Substitutions in a minibinder against a Yoonia litorea acyltransferase

The target is 1-acyl-sn-glycerol-3-phosphate acyltransferase from Yoonia litorea, an enzyme of phospholipid synthesis. Its site combines helical surface with an exposed strand and adjoining loops, and the binder is a 94-residue miniprotein. Every structure and outcome here comes from computation, not measurement.

Target sequence: MGAVSETAKGAYASALCLAGFPWLAYRMARHADGCAPARQMMADHARRFLDRCDVAIEMEGQPLPKGFGCVVSYNEPSFIDVAAFAAVMWPYVDRAAAAEFYGYFPFAKEALANAQIGLVTRGKRAGTDGLLTEMVSHARSGARIAWGGEGRIAGFDGIGHYKIGGSLLAIRAQVPVVPVAFYGGHQVMPFRTIRARPGTVRILFGDPIQTEGLSESDARALADRVKAVMVEMYAGLKARAGQF

Starting binder: ASAYFKDDYVYVTFDNGITLPIPAIQLGSYEQPSKVTSKDDNTVDLTVKGRRYRVSTNDDGDLLAIYHSRNRDRDDDRDFRPFIRRRISRRYRR

In silico complex, binder last:
């Protein structure tokens, strides 16, 4: 498939994905009877997009079972990797945090709330503290909280700067951090293009990182340690992708 | 081969005797499968809410792959596309 065909496919898939967000948000907000149906609508939307791009998902490692409270710390290299999360990760996540801009669309705030996705207020510590406090309570009760380590789509082949929010959550709740690395979205849709190529997004669940004995003053050190583990995991996924 | 939905999972029983729990959300619906067909000892085709899936396992009970169809035509094997594969490592077997 040449560059023109890849661009046409990618533009088509992207246009349908974006054009469908208002209808998806409306259905999640008004017609989903609970969290599971809301998440199913979201996962179906992401799956259709990935299928149009000829994307498969490869998963490796052991997620924690329900009742094993933790922070699921993941990276976001590209939009394709975010779509992979939305398509397959809900069995392994009880609650999630997302950037406030996802609430910009009509019905989106209610839609995300119905899926138990809280919005992190950009640039405001008080807004972040409120959601953080709520998520600490859920993690202490055994919930697995997904919290993006970078807090944004990185947009390059690597792991970006890790923010402390997820680490602070884990320390306050005294629960482990489970690193989950995503790799391969940029091989499907190269950075700064809309080309769509057949490919695989790879997801690796790592070993839990314990928070016993850590205090809030350790949050930066923990975030840096989690990032270091994520860098190693990401490199491992990249090496495996070269073996295909 | 048989399959049924219970709680959050679709339980698929293969001709090799293994029953595998598959998260229902990954099969696109929280509904009973409407068709179940054995393809071989380790592979089952099933329909959930009008969409066809092909699910495979190994003799150890690991989920290996889920394929899904784009087309609701039930008999076109060329319509299956890979959706999820599990990479099995020695550390994470079982």
């Amino acid at each position: 498939m040449g560059a023109v065909s890849e661009t046409a496919k990618g533009a088509y898939a992207s246009a349908l994905c974006l054009a469908g967000f208002p209808w998806l948000a409306y259905r999640m907000a008004r017609h989903a009877d609970g969290c599971a149906p809301a998440r199913q609508m979201m996962a179906d939307h992401a799956r259709r997009f990935l299928d149009r791009c000829d994307v498969a998902i490869e998963m490796e490692g052991q997620p924690l079972p329900k009742g094993f409270g933790c922070v699921v710390s993941y990276n976001e290299p590209s939009f394709i990797d975010v779509a992979a999360f939305a398509a397959v990760m809900w069995p392994y996540v009880d609650r999630a945090a997302a950037a406030e801009f996802y609430g910009y669309f009509p019905f989106a705030k209610e839609a995300l709330a119905n899926a138990q996705i809280g919005l992190v207020t950009r640039g405001k510590r008080a807004g972040t503290d409120g959601l953080l406090t709520e998520m600490v309570s859920h993690a202490r009760s055994g919930a697995r909280i997904a919290w993006g380590g970078e807090g944004r789509i990185a947009g390059f082949d690597g792991i970006g700067h890790y923010k402390i929010g997820g680490s602070l959550l884990a320390i306050r709740a005294q629960v482990p951090v489970v690193p989950v690395a995503f790799y391969g979205g940029h091989q499907v849709m190269p950075f700064r293009t809309i080309r769509a190529r057949p490919g695989t997004v790879r997801i690796l669940f790592g070993d839990p990182i314990q928070t016993e004995g850590l205090s809030e003053s350790d949050a930066r050190a923990l975030a840096d340690r989690v990032k270091a583990v994520m860098v190693e995991m990401y490199a491992g996924l990249k090496a495996r992708a070269g073996q295909f | 081969a048989s399959a049924y939905f219970k709680d959050d999972y679709v339980y698929v029983t293969f001709d090799n005797g293994i029953t595998l729990p598959i998260p229902a959300i990954q099969l696109g619906s929280y509904e009973q499968p409407s068709k179940v067909t054995s393809k071989d000892d380790n592979t089952v085709d099933l329909t959930v809410k009008g969409r066809r899936y092909r699910v495979s396992t190994n003799d150890d009970g690991d989920l290996l792959a889920i394929y899904h169809s784009r087309n609701r035509d039930r008999d076109d094997d060329r319509d299956f596309r890979p959706f999820i594969r599990r990479r099995i490592s020695r550390r994470y077997r079982r």

Each mutant is built on, and compared with, the best binder so far, called the working design. Substitutions are always in the binder.

1. Valine goes in place of Ile25, a loop residue resting against target Arg39, Gln40, Ala43, Trp90 and Pro91, and methionine in place of Arg87, which forms a salt bridge with target Glu60. The target is predicted to find this a much looser partner. Val25 reaches only Gln40 and Pro91, while Met87 keeps its backbone pairing but loses the bridge. Either loss could be responsible.

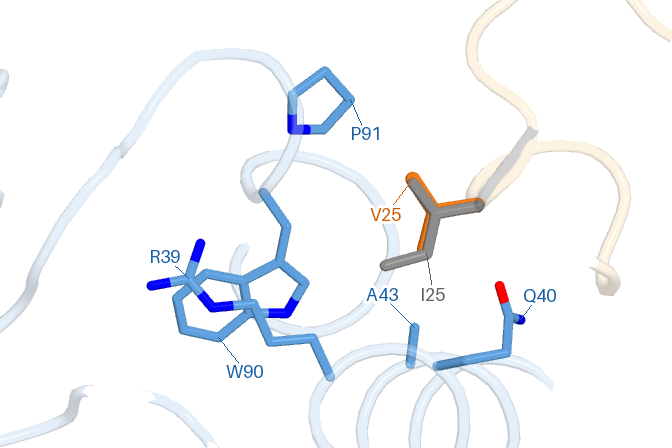
Valine in place of Ile25 near target Arg39, Gln40, Ala43, Trp90 and Pro91, with the old side chain gray, the new one orange and target residues blue. Throughout, dashed lines are the polar contacts of just the one model drawn; a bond that most other predictions lack is treated as absent in the text.

2. Glycine replaces Pro23, which lies against target Pro91, and asparagine replaces Ser29, which grazes target Gln40. The pair may render the binder far less potent in the model. Asn29 remains peripheral and Gly23 scarcely meets Pro91. Losing proline's ring plausibly costs both packing and rigidity.

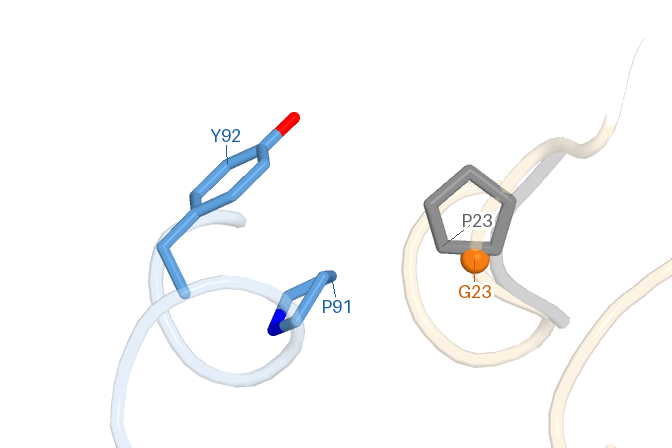
Glycine in place of Pro23, with target Pro91 and Tyr92.

3. Serine takes the place of the well-packed Ile25, and asparagine that of Arg51, which pairs with target Asp51 but lies near the like-charged target Arg47. The change seems to hurt predicted binding badly. Ser25 makes only a backbone hydrogen bond to target Gln40, and Asn51 has no lasting contact. As in mutant 1, shrinking residue 25 may leave nonpolar surface uncovered.

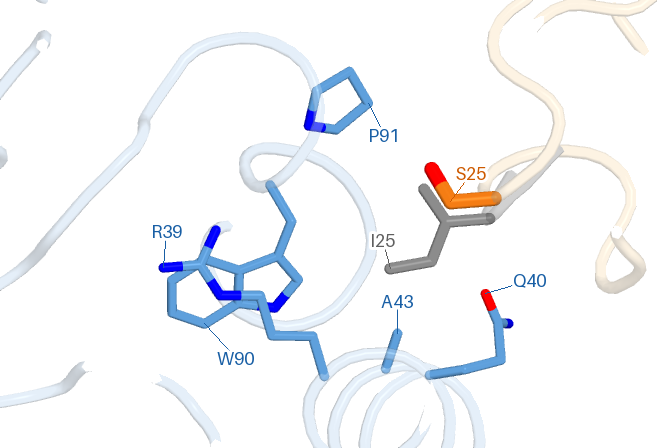
Serine in place of Ile25, with target Arg39, Gln40, Ala43, Trp90 and Pro91.

4. Valine in place of Phe5 and phenylalanine in place of Ile88 alter residues with no steady hold on the target. Computed binding hardly moves. Val5 stays out of contact and Phe88 merely brushes target Glu60, so the added bulk apparently finds little to grip.

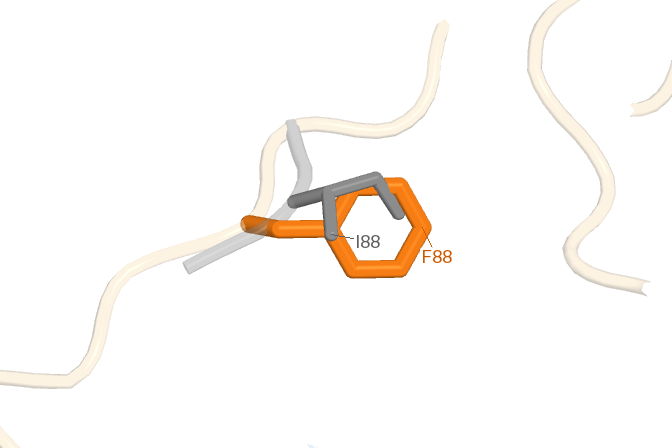
Phenylalanine in place of Ile88, with no target residue near enough to draw.

5. Leucine replaces Asp8, which pairs with target Lys66, and histidine replaces Arg70, which pairs with target Asp51 and Asp54. The target is expected to find this an essentially unchanged partner. These salt bridges vanish, while binder Tyr30 gains a hydrogen bond to the backbone of target Ala36. The bridges may be worth little, as is common where water competes for the charges.

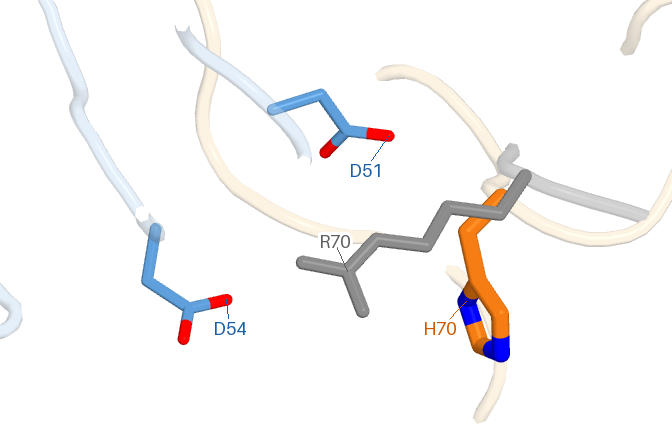
Histidine in place of Arg70, with target Asp51 and Asp54.

6. Arginine goes in for His68, which sits against target Arg47 and Asp51, and phenylalanine for Ser89, which skims target Glu60. Together they may leave the binder much less potent, by prediction. Phe89 makes no stable contact. Arg68 pairs with Asp51, but binder Arg51 loses its own bridge there and binder Tyr53 loses its hydrogen bond to Arg47. Crowded positive charge could be the trouble.

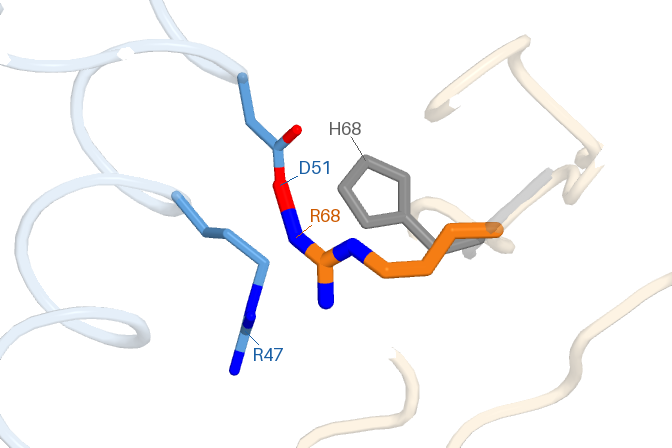
Arginine in place of His68, with target Arg47 and Asp51.

7. Aspartate replaces Gln32 and serine replaces Asn71, both loop residues without steady target contacts. The change seems to help modelled binding, and this mutant becomes the working design. Neither new residue engages the target. Binder Ser89 gains a hydrogen bond to target Glu60, but other polar links lapse, so the contacts do not explain the gain.

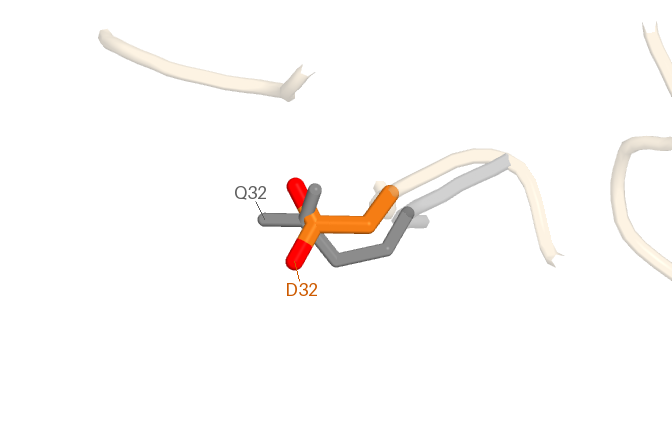
Aspartate in place of Gln32, with no target residue near enough to draw.

8. Arginine goes in place of Ala65, which is out of contact, and methionine in place of Arg85, whose backbone pairs with target Ile57 and Met59. Predicted binding improves, and both substitutions join the working design. Met85 keeps the strand pairing and leans on target Glu58, while binder Tyr53 regains its bond to target Arg47. Arg65 has no steady contact, so any benefit from it is probably indirect.

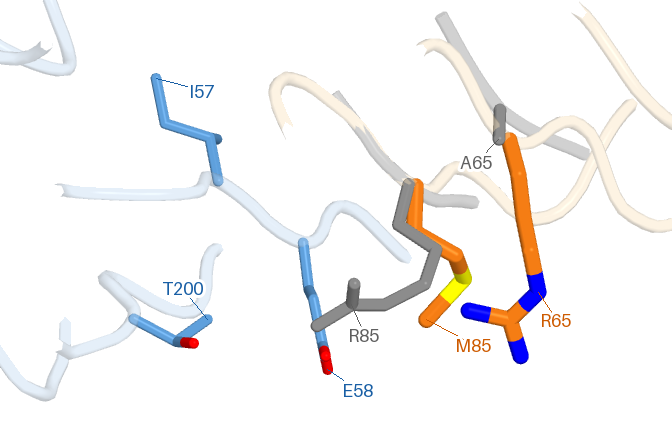
Methionine in place of Arg85 and arginine in place of Ala65, with target Ile57, Glu58 and Thr200.

9. Valine again replaces the noncontacting Phe5, and arginine returns in place of Met85, which lies on target Glu58. The target is predicted to find this much the same partner. Arg85 keeps the backbone pairing and adds a salt bridge to Glu58. Methionine thus looks dispensable, hinting that Arg65 mattered in mutant 8, though it is never tested alone.

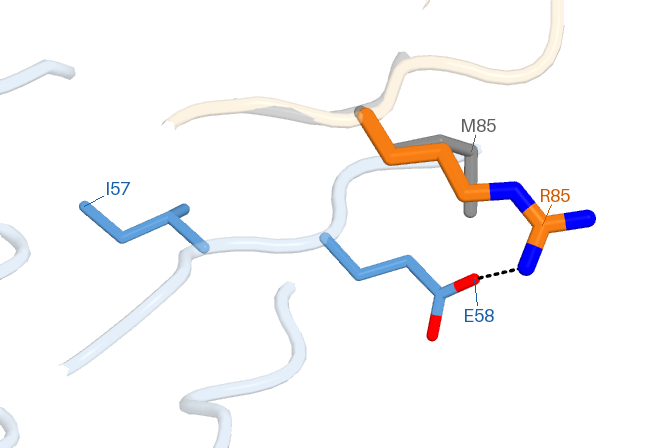
Arginine in place of Met85, with target Ile57 and Glu58.

10. Asparagine replaces both Ile25, still nestled between the target's helices, and Arg81, which just reaches target Asp51. This may make the binder less potent in the model. Asn81 loses touch, and Asn25 hydrogen-bonds to target Gln40 but packs only against Pro91. A polar bond seems a poor trade for isoleucine's broad nonpolar contact.

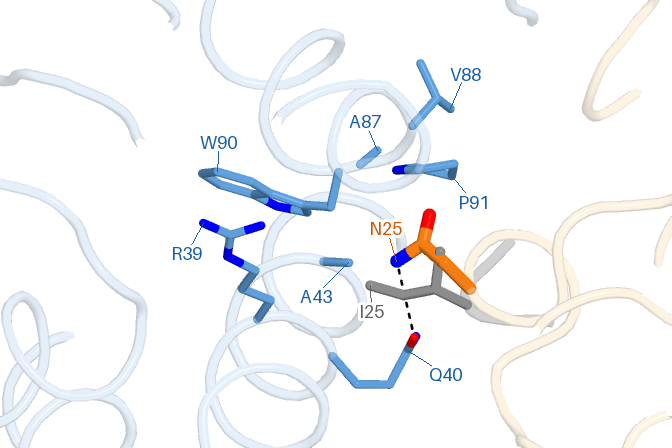
Asparagine in place of Ile25, with target Arg39, Gln40, Ala43, Ala87, Val88, Trp90 and Pro91.

11. Proline replaces Gly28, which passes lightly by target Gln40, Asp44 and Arg47, and phenylalanine replaces Arg86, which lies on target Met59 and hydrogen-bonds to target Tyr92. The change appears to hurt computed binding greatly. Pro28 presses on Gln40, and Phe86 keeps Met59 but loses the hydrogen bond. Proline may also distort the loop, since binder Gln26 shifts its backbone partner from target Val88 to Ala87.

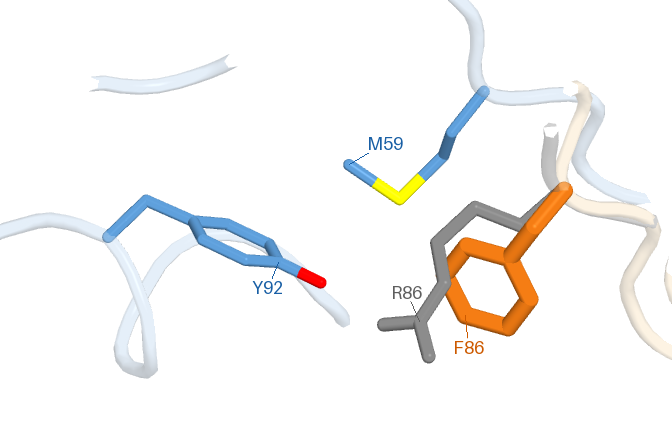
Phenylalanine in place of Arg86, with target Met59 and Tyr92.

12. Tryptophan stands in for His68, now hydrogen-bonded to target Arg47 and Asp51, and alanine for Met85, beside target Glu58. Predicted binding stays about level. Trp68 lies against both of histidine's partners, suggesting that an uncharged ring suffices. Ala85 meets target Phe244 and preserves the strand pairing, which probably matters more here than the side chain.

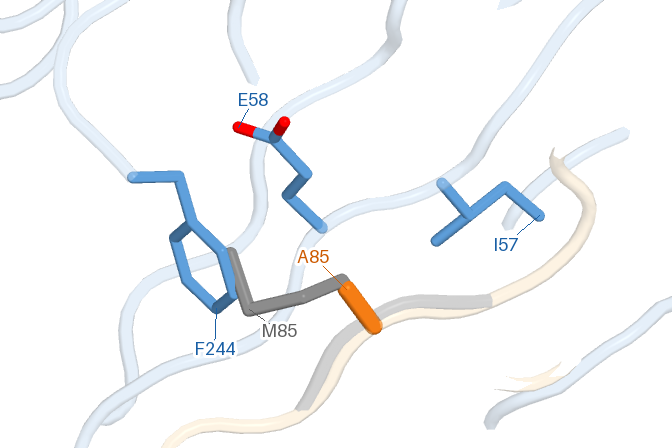
Alanine in place of Met85, with target Ile57, Glu58 and Phe244.

13. Aspartate replaces Tyr53, which packs and hydrogen-bonds against target Arg47, and leucine replaces Arg70, the partner of target Asp51 and Asp54. The target is expected to find this a looser partner. Asp53 forms a salt bridge with Arg47, while Leu70 only rests on Asp51. Mutant 5 tolerates losing Arg70, so the cost may lie in leucine's nonpolar character or aspartate's poor fit in a strand.

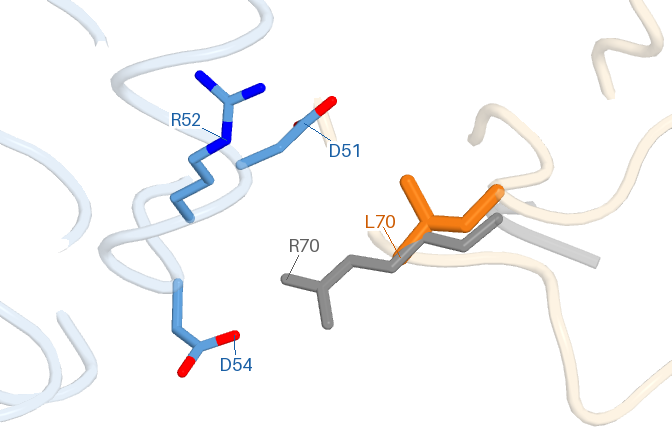
Leucine in place of Arg70, with target Asp51, Arg52 and Asp54.

14. Lysine goes in place of Leu27, which brushes target Arg47, and valine in place of Ile84, which contacts target Val88. The pair may render the binder far less potent, as modelled. Lys27 has no steady contact, Val84 meets target Met59 instead of Val88, and binder Ile25 slips from target Arg39 and Gln40. Leu27 may help hold its loop in position.

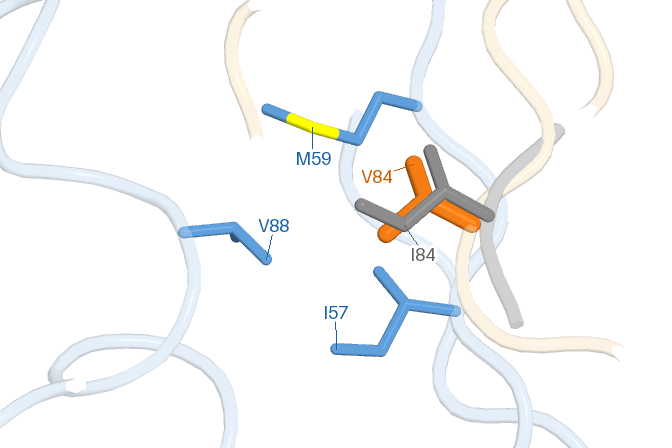
Valine in place of Ile84, with target Ile57, Met59 and Val88.

15. Methionine replaces both Gln26, which hydrogen-bonds to the backbone of target Val88, and Tyr53, the partner of target Arg47. The change seems to do little to predicted binding. Met26 packs against target Val88 and Tyr92, and Met53 loses contact. The lost hydrogen bonds are either inessential or offset by the new packing.

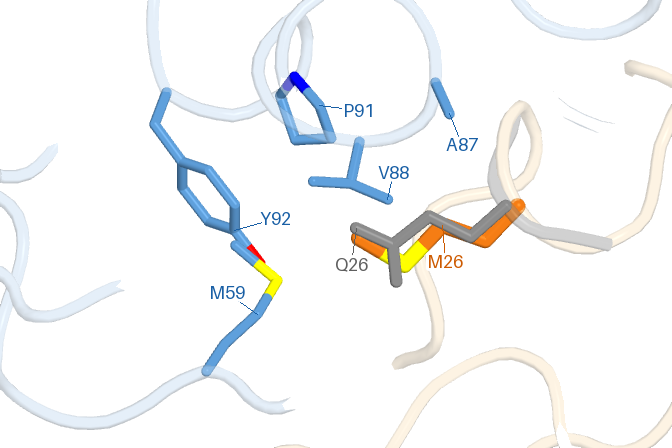
Methionine in place of Gln26, with target Met59, Ala87, Val88, Pro91 and Tyr92.

16. Glutamate replaces Arg70, beside target Asp51 and Asp54, and tryptophan replaces Phe83, which lies on target Arg47 and pairs with the backbone of target Ile57. Computed binding is little affected. Trp83 extends its packing to target Leu50, Ile57, Ala87 and Val88, while Glu70 bridges to Arg47 but sits near the like-charged Asp51. Gains and penalties may cancel.

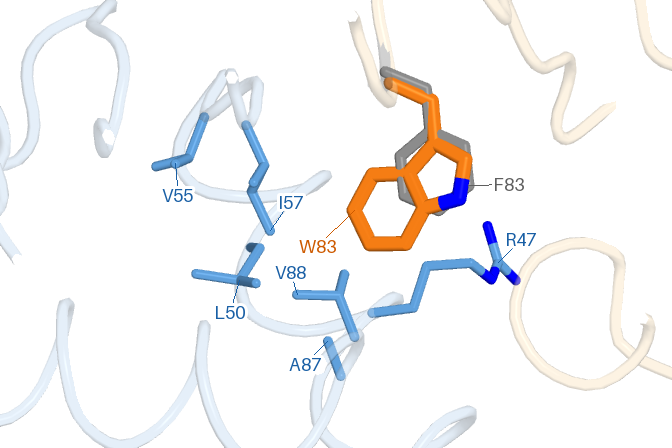
Tryptophan in place of Phe83, with target Arg47, Leu50, Val55, Ile57, Ala87 and Val88.

17. Leucine takes the place of Gln26, bonded to target Val88, and tyrosine that of Leu27, at the fringe of target Arg47. The target is predicted to find this a far looser partner. Leu26 still packs against Val88 but loses that hydrogen bond, its backbone now bonding to Arg47, and Tyr27 stays marginal. Because Met26 is tolerated and mutant 14 also alters Leu27, suspicion falls on position 27.

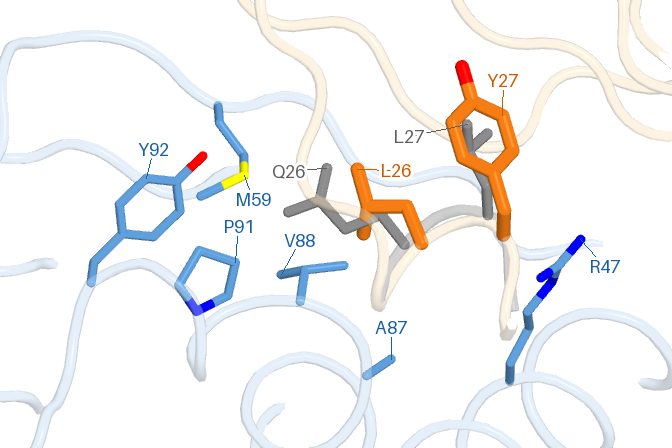
Leucine in place of Gln26 and tyrosine in place of Leu27, with target Arg47, Met59, Ala87, Val88, Pro91 and Tyr92.

18. Isoleucine replaces both Pro23, against target Pro91, and Pro82, which skims target Val55 and Ala56. This may leave the binder much less potent, by prediction. Ile82 stays peripheral and Ile23 packs against target Pro91 and Tyr92, yet binder Gln26 lets go of target Val88. Taken with mutant 2, this suggests that proline's backbone shape matters more than bulk.

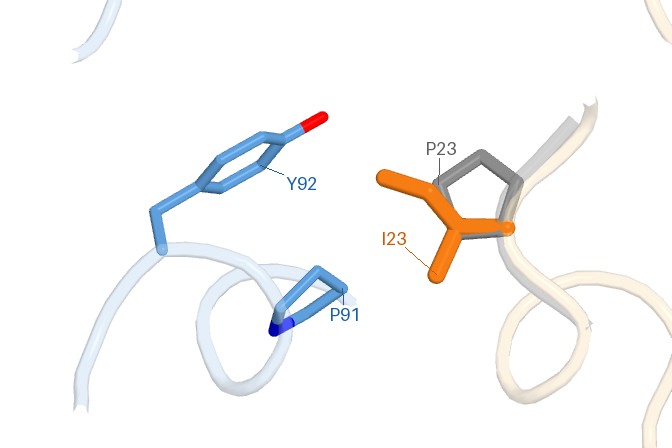
Isoleucine in place of Pro23, with target Pro91 and Tyr92.

The best design overall is mutant 8, carrying Asp32, Arg65, Ser71 and Met85. It is predicted to bind far better than the starting binder, with a confidently modelled interface.

Final binder: ASAYFKDDYVYVTFDNGITLPIPAIQLGSYEDPSKVTSKDDNTVDLTVKGRRYRVSTNDDGDLLRIYHSRSRDRDDDRDFRPFIMRRISRRYRR

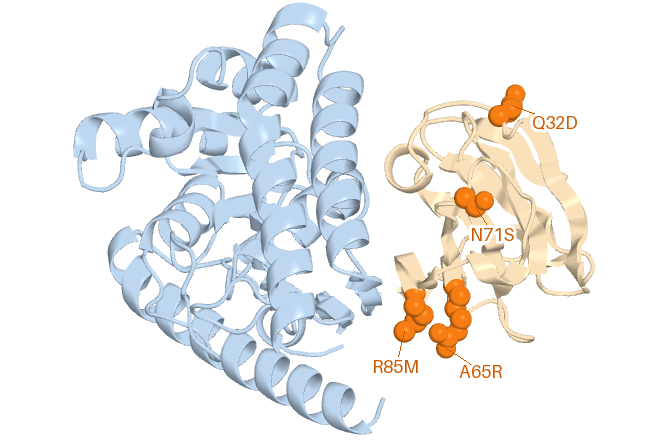
The final complex, with the target pale blue, the binder pale orange and side chains that differ from the start as orange spheres.

Since substitutions come in pairs, lessons about single positions remain inferences. The predictions favor a binder that covers the helical patch of target Arg39, Gln40, Ala43, Trp90 and Pro91 with isoleucine at position 25, flanked by Pro23, Leu27 and Gly28. Position 26 accepts glutamine or methionine against target Val88.

They also favor a strand, binder residues 83 to 87, paired with the backbone of target Ile57 and Met59. An aromatic side chain suits position 83, position 85 is permissive, and Ile84, Arg86 and Arg87 are best retained. Beside target Arg47 and Asp51, position 68 suits histidine or tryptophan, while position 70 accepts varied polar residues.

The predictions argue against smaller or polar residues at 25, replacing Pro23 or Leu27, and arginine at 68. Adding a salt bridge brings no dependable gain, whereas residues outside direct contact deserve exploring, since both predicted improvements include them.